The target was a bacterial PXPV repeat-containing protein.

Target sequence: MKFIIPFLLAVLISGTCQADPPHLRDRQTGKYLGNLSANPYDPNSVSNPHGQYGSEYSQDSINNPHGQYGSRYSNDSVNNPHATNPPAIYDNNGYDTRYRY

Starting minibinder sequence: DRLREEALRMAESLERYFRQRGSDSPSMRELILILKNLRGDLRQPGVSARRALRVAARVLDRIPPDPEDREYFEDVKEFFRYYERRFQ

Here is the predicted structure of the unmutated complex.
């Protein structure tokens, strides 16, 4: 643990290459469904209640209980435990897009 | 596959456990979302369980926990890594 902190500081000093945030995509279409971020002010976060990907009213949001990606009944929804096409998490930090399937 | 079903049952149990605790913290909501997504991956026959668990661990590692949830985050990461290693 202690050695990780000095390494991260040295990386920041040398002009670090920050990894892209992890995000959700529709497995079938590849459609971007927002960032996995606890920051509710990130405009692309699934945790932003006013954002395209976090609002209870947006068609693209996993938090819309009537939407394609949020409904308990949709085959595309994270909230349907028996969905046939639930979204996938993608981590672009060295991740190849071929991992998604 | 017995190992895949074991991992799936554990993921479902953890998801239920954390939902029933009723925490509204943003970091706990993200942990629950990762568990929901892993459940979906493990139910998809064409998805590698080892890769799914590796991605889940890496993604959770990038989410800073609220202080009261730190031990839960470490326990869940250990669950992901334990099963990832077993699928080799």
């Amino acid at each position: 643990m202690k050695f990780i902190i000095p390494f991260l500081l040295a990386v920041l000093i040398s002009g670090t290459c920050q990894a892209d945030p992890p995000h959700l995509r529709d497995r079938q279409t590849g459609k971007y469904l927002g960032n996995l971020s606890a920051n509710p002010y990130d405009p692309n976060s699934v945790s932003n209640p006013h954002g395209q990907y976090g609002s209870e009213y947006s068609q693209d949001s996993i938090n819309n209980p009537h939407g394609q990606y949020g409904s308990r009944y949709s085959n595309d929804s994270v909230n349907n435990p028996h969905a046939t096409n639930p979204p996938a998490i993608y981590d672009n930090n060295g991740y190849d897009t071929r991992y998604r399937y | 596959d017995r190992l895949r079903e074991e991992a799936l049952r554990m993921a479902e149990s953890l998801e239920r456990y954390f939902r029933q605790r009723g925490s509204d913290s943003p970091s706990m909501r993200e942990l629950i979302l990762i568990l929901k997504n892993l459940r979906g991956d493990l139910r998809q026959p064409g998805v590698s369980a080892r890769r799914a668990l590796r991605v889940a661990a890496r993604v959770l590692d990038r989410i800073p926990p609220d202080p009261e949830d730190r031990e839960y985050f470490e326990d869940v990461k250990e669950f992901f890594r334990y099963y990832e290693r077993r699928f080799q």

All structures and effects on binding described here came from computation, not from experiment.

The first variant carried Arg62Gln, in helix 3 of the binder. The arginine had hydrogen-bonded to the backbone of target Ala19 and Asp20, rested against Pro22 and formed a salt bridge with Asp91. The mutation was predicted to impair binding severely, and no reliable bound arrangement emerged. Glutamine can donate hydrogen bonds but is shorter and uncharged, so losing the salt bridge may have been more than this interface could absorb. The starting design remained the running best.

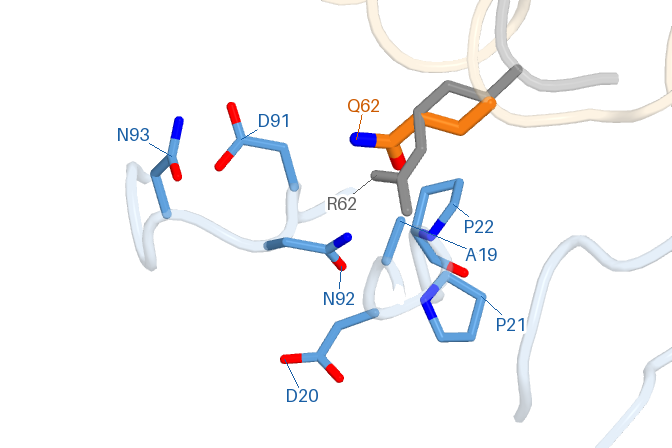
Arg62Gln is shown with the old side chain in gray, the new one in orange and target residues, including Ala19, Asp20, Pro22 and Asp91, in blue. Throughout, dashed lines are the polar contacts of just the one model drawn; the text follows the consensus of the predictions, so the two can differ.

Arg62Glu replaced the same arginine, the partner of target Asp91, with an acidic residue. This was expected to reduce affinity sharply, and the binder could not be placed with confidence. Glutamate cannot donate hydrogen bonds to backbone carbonyls, and its negative charge was probably unwelcome near the target's Asp20 and Asp91.

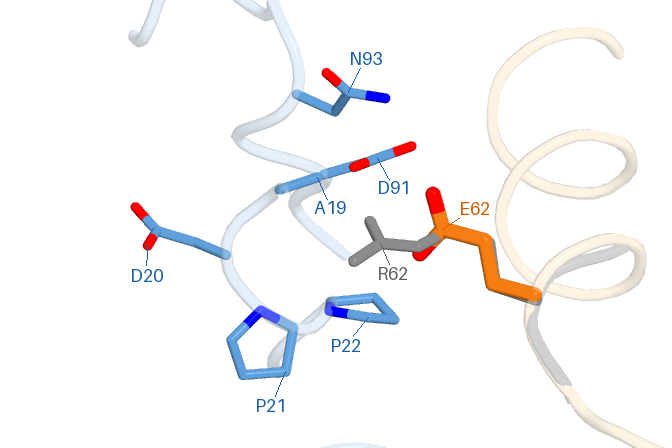
Arg62Glu is overlaid on the earlier design's pose, near target Asp20, Pro22 and Asp91.

Leu33Ala shortened a helix 2 side chain that had nestled against the target's loop residues Leu36, Ile62 and Val78. The mutation was predicted to be deleterious and left the docking uncertain. Alanine suits a helix well, but its methyl group presumably covered too little of this hydrophobic patch.

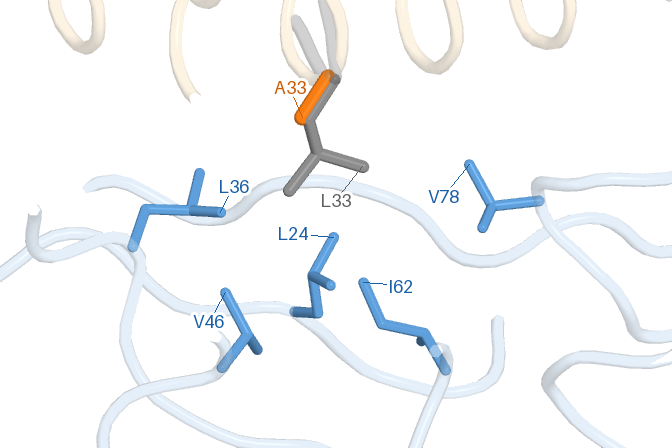
Leu33Ala is superimposed on the earlier pose, with target Leu36, Ile62 and Val78.

Val55Ala trimmed a helix 3 residue that had leaned on target Tyr99. Predicted binding was impaired relative to the starting design, and the model gave no dependable contacts. A likely cause was the loss of the valine's methyl groups, which had offered nonpolar surface to the tyrosine.

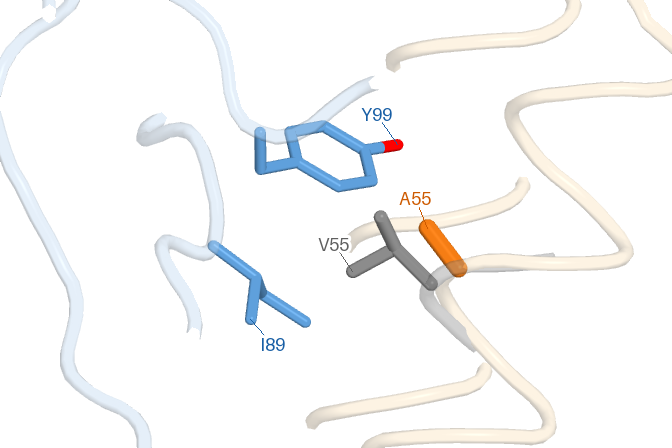
Val55Ala is shown beside target Ile89 and Tyr99.

The next variant combined Leu14Tyr + Asn37Tyr + Val55Ile. In the binder, Leu14 of helix 1 had made no lasting contact with the target. Asn37 of helix 2 had hydrogen-bonded to the backbone of target Pro87 and touched Ala88 and Ile89, while the binder's Val55 had lain against target Tyr99. Together the mutations were predicted to improve binding, and this variant became the running best.

Tyr14 likewise made no steady contact. Tyr37 gave up the hydrogen bond but spread across target Leu24, Ile62, Val78, Pro87 and Ile89, and the binder's Ile55 met target Ile89 and Arg98. Meanwhile, binder Leu33 lost touch with target Ile62 and Val78, and binder Arg39 lost its hydrogen bond to the Val78 backbone. The aromatic ring plausibly covered this nonpolar surface better than a small amide could, taking over part of the leucine's role. Because the mutations arrived together, however, none could be credited individually.

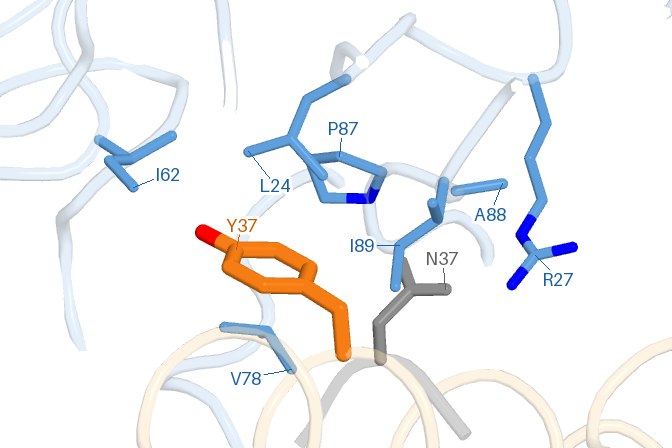
Asn37Tyr is shown among target Leu24, Ile62, Val78, Pro87 and Ile89.

On this new background came Val47Phe + Val59Leu + Arg62Asn. The binder's loop residue Val47 had only grazed target Arg27 and Tyr101. Its Val59 and Arg62 had both touched target Pro22, with the arginine also bonding to the Asp20 backbone. The combination was predicted to be strongly deleterious and yielded no trustworthy complex. Crowding by the larger residues at 47 and 59, or the short reach of asparagine, could have been responsible, but these effects could not be separated.

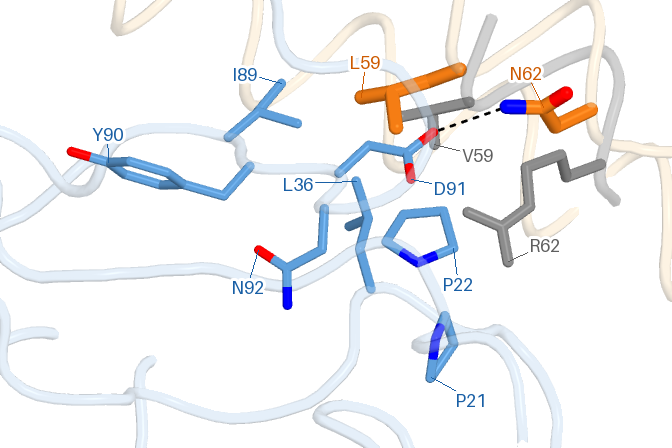
Arg62Asn + Val59Leu are shown near target Pro22, Leu36, Ile89 and Asp91.

Arg62Met changed only the arginine that lay against target Pro22 and bonded to the backbone of Asp20. A large reduction in affinity was expected, with no well-defined binding mode. Methionine is long and flexible like arginine but lacks a hydrogen-bond donor, which suggested that nonpolar packing alone was insufficient at this position.

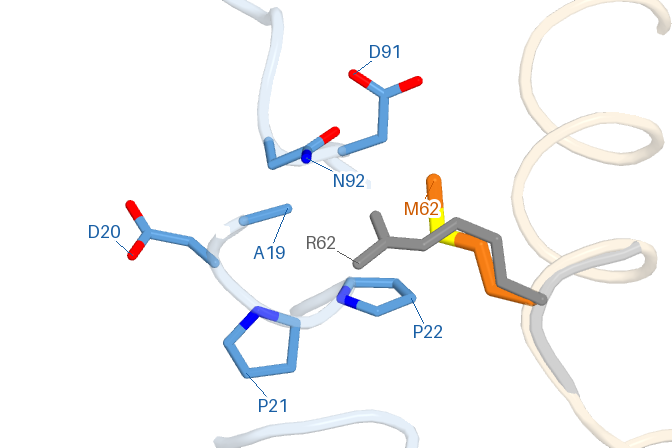
Arg62Met is laid onto the earlier pose, alongside target Asp20, Pro22 and Asp91.

Gln44Tyr altered the binder loop between helices 2 and 3, where the glutamine had hydrogen-bonded to the backbone of target Ala83 and contacted Thr84 and Pro86. The variant was predicted to impair binding. The binder shifted on the target, leaving the tyrosine just brushing target Arg27. New contacts of binder Leu33 with target Ile62, and of binder Ile55 with target Asp91, apparently did not compensate. A slim amide probably suited this stretch of target backbone better than a bulky ring.

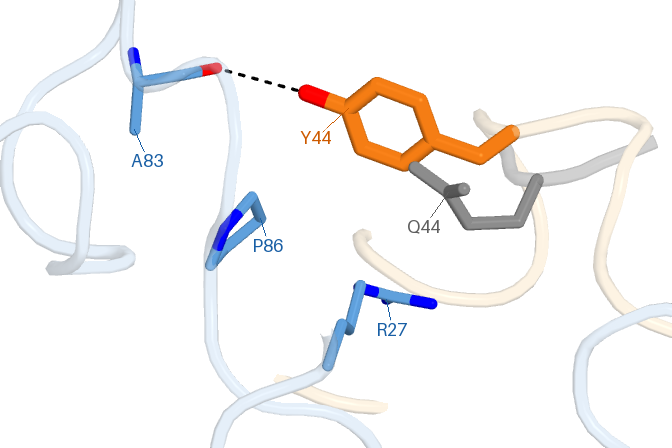
Gln44Tyr is shown with the old binder laid onto the new pose, near target Arg27, Ala83 and Pro86.

Arg62Gln was then made in the running best, where the arginine touched target Pro22 and hydrogen-bonded to the Asp20 backbone. Here it was expected to enhance affinity, and it was carried forward. Gln62 kept the Pro22 contact without the hydrogen bond, and binder Val59 gained a contact with target Ile89.

The same mutation had been strongly unfavorable in the starting design. There the arginine had also paired with target Asp91 and bonded to Ala19, interactions already absent once Leu14Tyr + Asn37Tyr + Val55Ile were in place. Replacing it therefore probably cost less, and may have let helix 3 settle more closely. The effect of a mutation can depend on the sequence around it.

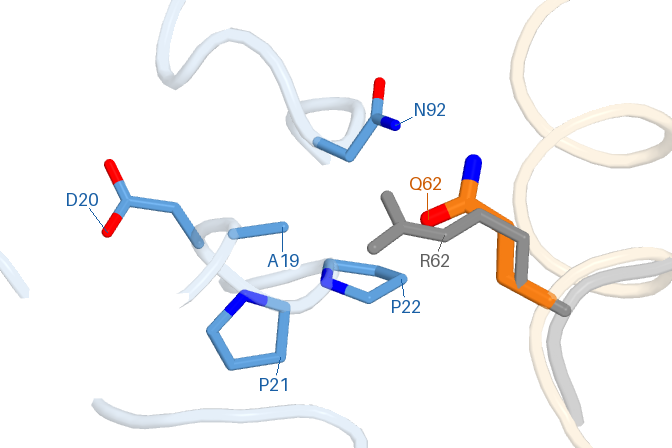
Arg62Gln is shown next to target Asp20, Pro21, Pro22 and Asn92.

Lys36Glu reversed the charge of a helix 2 residue that had lain along target Val78 and hydrogen-bonded to Asn79. Binding was predicted to be greatly impaired, and no convincing placement was found. Lysine offers a hydrocarbon stem for packing and a terminal hydrogen-bond donor, a combination that the shorter, acidic glutamate probably could not replace.

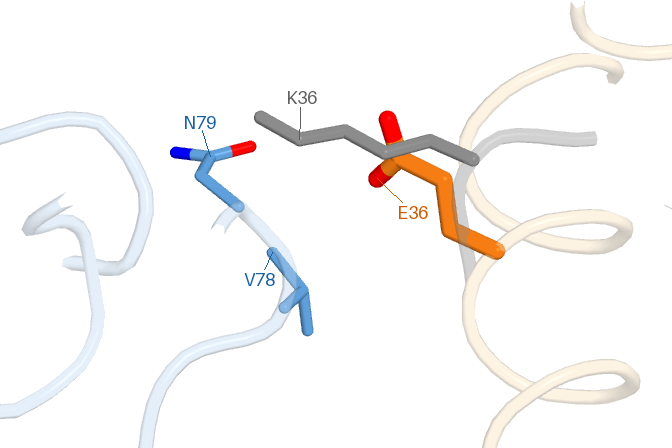
Lys36Glu is shown with target Val78 and Asn79.

Gln62Thr exchanged the glutamine resting on target Pro22 for a smaller polar residue. This mutation was predicted to be highly deleterious, leaving the binder's position unresolved. Threonine branches close to the backbone, reaches less far and is less favorable in a helix. Polarity alone therefore seemed insufficient, and the running best kept Gln62.

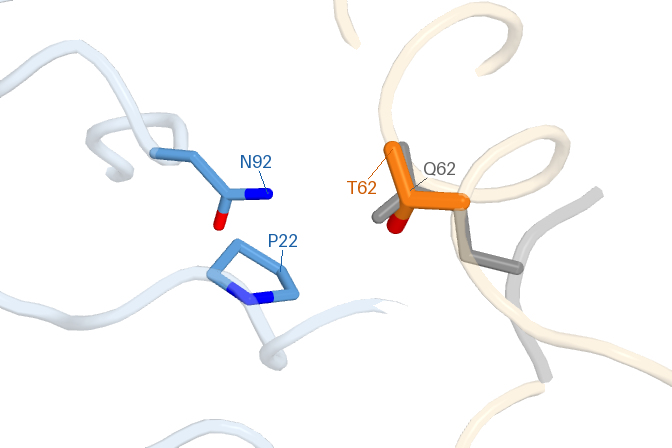
Gln62Thr is shown beside target Pro22 and Asn92.

Asp41Tyr replaced a helix 2 aspartate that had formed salt bridges with target Arg27 and Arg98. The variant was expected to reduce affinity substantially and gave no reliable complex. Although tyrosine can stack against arginine, it carries no negative charge, and charge pairing was probably what mattered at this basic site.

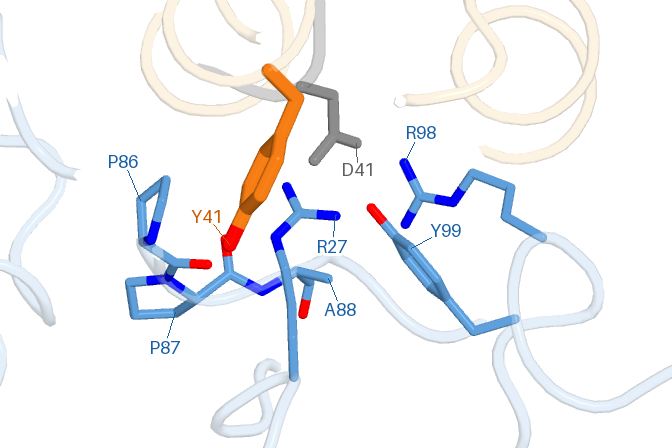
Asp41Tyr is overlaid on the earlier pose, near target Arg27, Pro87 and Arg98.

In helix 3, Arg51Asp changed a residue that had packed against target Arg98. The prediction was a severe impairment of binding. The binder moved, Asp51 made only a glancing contact with target Ala38, and binder Gln44 lost its hydrogen bond to the target's Ala83 backbone. An acid near a target arginine might look attractive, but no salt bridge formed. The long side chain may have helped to orient the binder, although the contacts did not fully explain so large an effect.

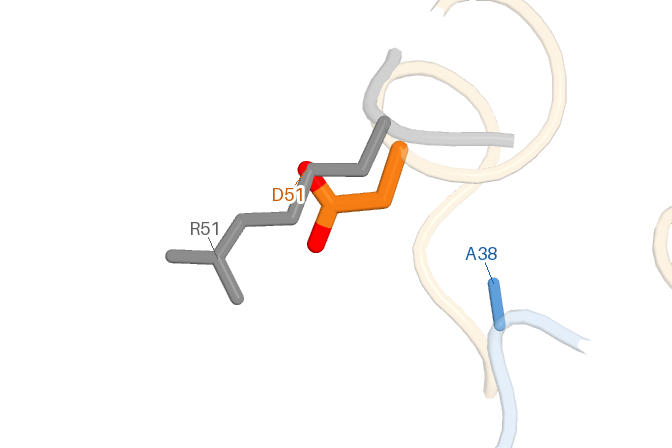
Arg51Asp is shown near target Ala38, with the old binder superimposed on the new pose.

Tyr37Arg substituted the binder's ring that had covered target Leu24, Ile62, Val78, Pro87 and Ile89. It was predicted to be strongly deleterious, and the model could not settle on a binding mode. Arginine is also large, but burying its charge among these nonpolar residues would probably be costly. The position appeared to need hydrophobic surface as well as size.

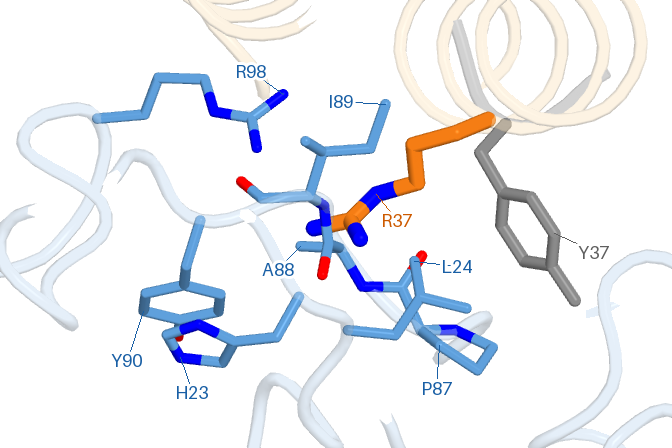
Tyr37Arg is laid onto the earlier pose, among target Leu24, Pro87, Ala88 and Ile89.

Pro26Glu + Glu30Arg + Leu33Ser changed successive turns of helix 2. Pro26 had touched target Ala38 and Pro40. The binder's Glu30 had lain against target Leu36, Ser37 and Ala38, hydrogen-bonding to Ser47 and the Ser37 backbone, while binder Leu33 had contacted target Leu36. The set was expected to reduce affinity greatly, with no credible docking. Arginine cannot stand in for glutamate as a hydrogen-bond acceptor, and the other mutations put polar groups where nonpolar ones had packed. Any of these might have contributed.

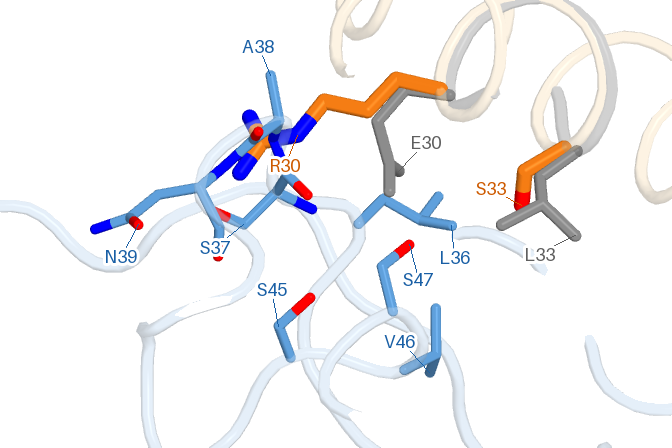
Glu30Arg + Leu33Ser are overlaid on the earlier pose, with target Leu36, Ser37, Ala38 and Ser47.

Phe87Leu lay near the binder's C terminus, where the phenylalanine had made no persistent contact with the target. The mutation was predicted to improve binding greatly, and the variant became the running best. Leu87 made no steady contact either, though binder Val47 now packed against target Arg27. That small difference did not readily explain the size of the gain. An indirect effect on the binder's own packing was one possibility.

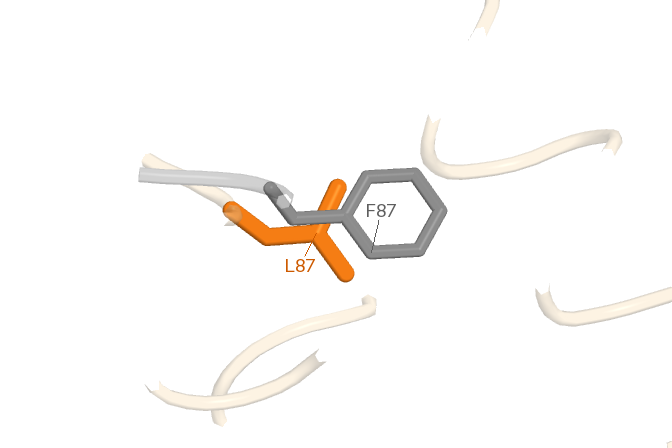
Phe87Leu is shown with no target residue close enough to be drawn.

Tyr37Asn + Ile55Val + Gln62Arg restored the starting residues at these binder positions. Tyr37 had covered the target patch of Leu24, Ile62, Val78, Pro87 and Ile89, while binder Ile55 and Gln62 had touched target Ile89 and Pro22, respectively. The reversion was predicted to be highly deleterious.

Asn37 reached only target Ile89, Val55 contacted target Arg98 instead of Ile89, and Arg62 regained its bond to the target's Asp20 backbone while still touching Pro22. Binder Pro26 picked up target Pro40, and binder Leu33 picked up target Val46 and Ile62, but binder Val47 lost target Arg27. Poorer coverage of the hydrophobic patch was a plausible cause, though the result spoke only for the mutations as a group.

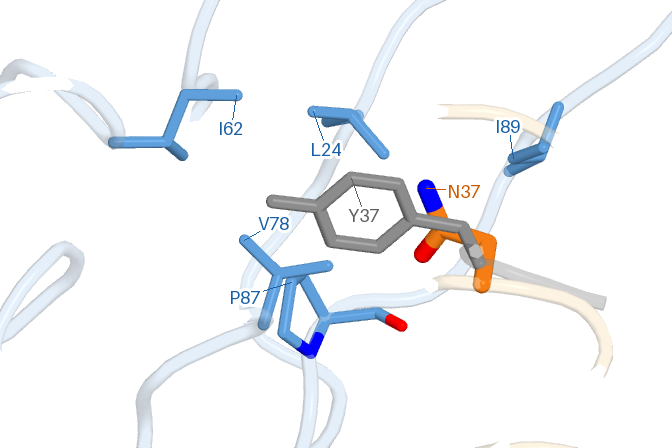
Tyr37Asn is shown among target Leu24, Ile62, Val78, Pro87 and Ile89.

The best design overall carried Leu14Tyr + Asn37Tyr + Val55Ile + Arg62Gln + Phe87Leu. It had a confidently modelled interface and was predicted to bind far better than the starting design.

Final sequence: DRLREEALRMAESYERYFRQRGSDSPSMRELILILKYLRGDLRQPGVSARRALRIAARVLDQIPPDPEDREYFEDVKEFFRYYERRLQ

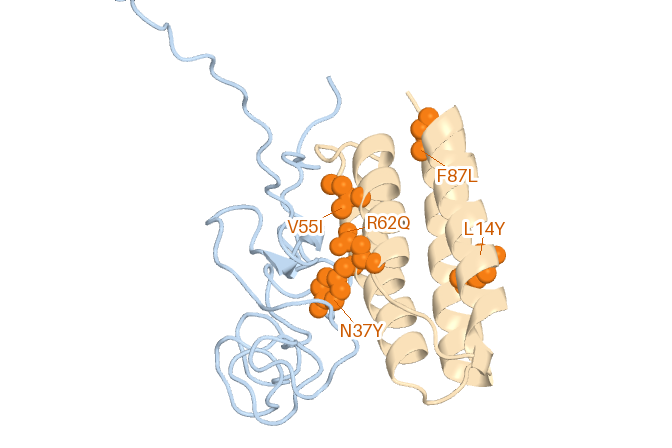
The whole final complex is shown with the target in pale blue, the binder in pale orange and the side chains that differ from the start as orange spheres.

The predictions favored a binder that covered the target's hydrophobic surface, formed by strand residues Leu24 and Ile89 and the neighboring loops. Binder helix 2 did this with an aromatic ring at 37 and a leucine at 33, and helix 3 added branched nonpolar side chains at 55 and 59 against target Ile89 and Pro22. Around that core, the favored binder residues were polar: a hydrogen-bond acceptor at 30 for target Ser37 and Ser47, a lysine at 36 for target Val78 and Asn79, an acid at 41 for target Arg27, and a glutamine at 44 for the target's Ala83 backbone. Binder Arg58 paired with target Asp91, although it was never varied, and Glu30 was changed only in combination.

At binder position 62, the predictions favored a long side chain with a polar, non-acidic tip beside target Pro22: arginine while it paired with Asp91, and glutamine in the remodelled interface. They also favored leucine over phenylalanine at 87, away from the interface. They disfavored alanine at 33 or 55, arginine at 37, acids at 36, 51 or 62, tyrosine at 41 or 44, and methionine or threonine at 62.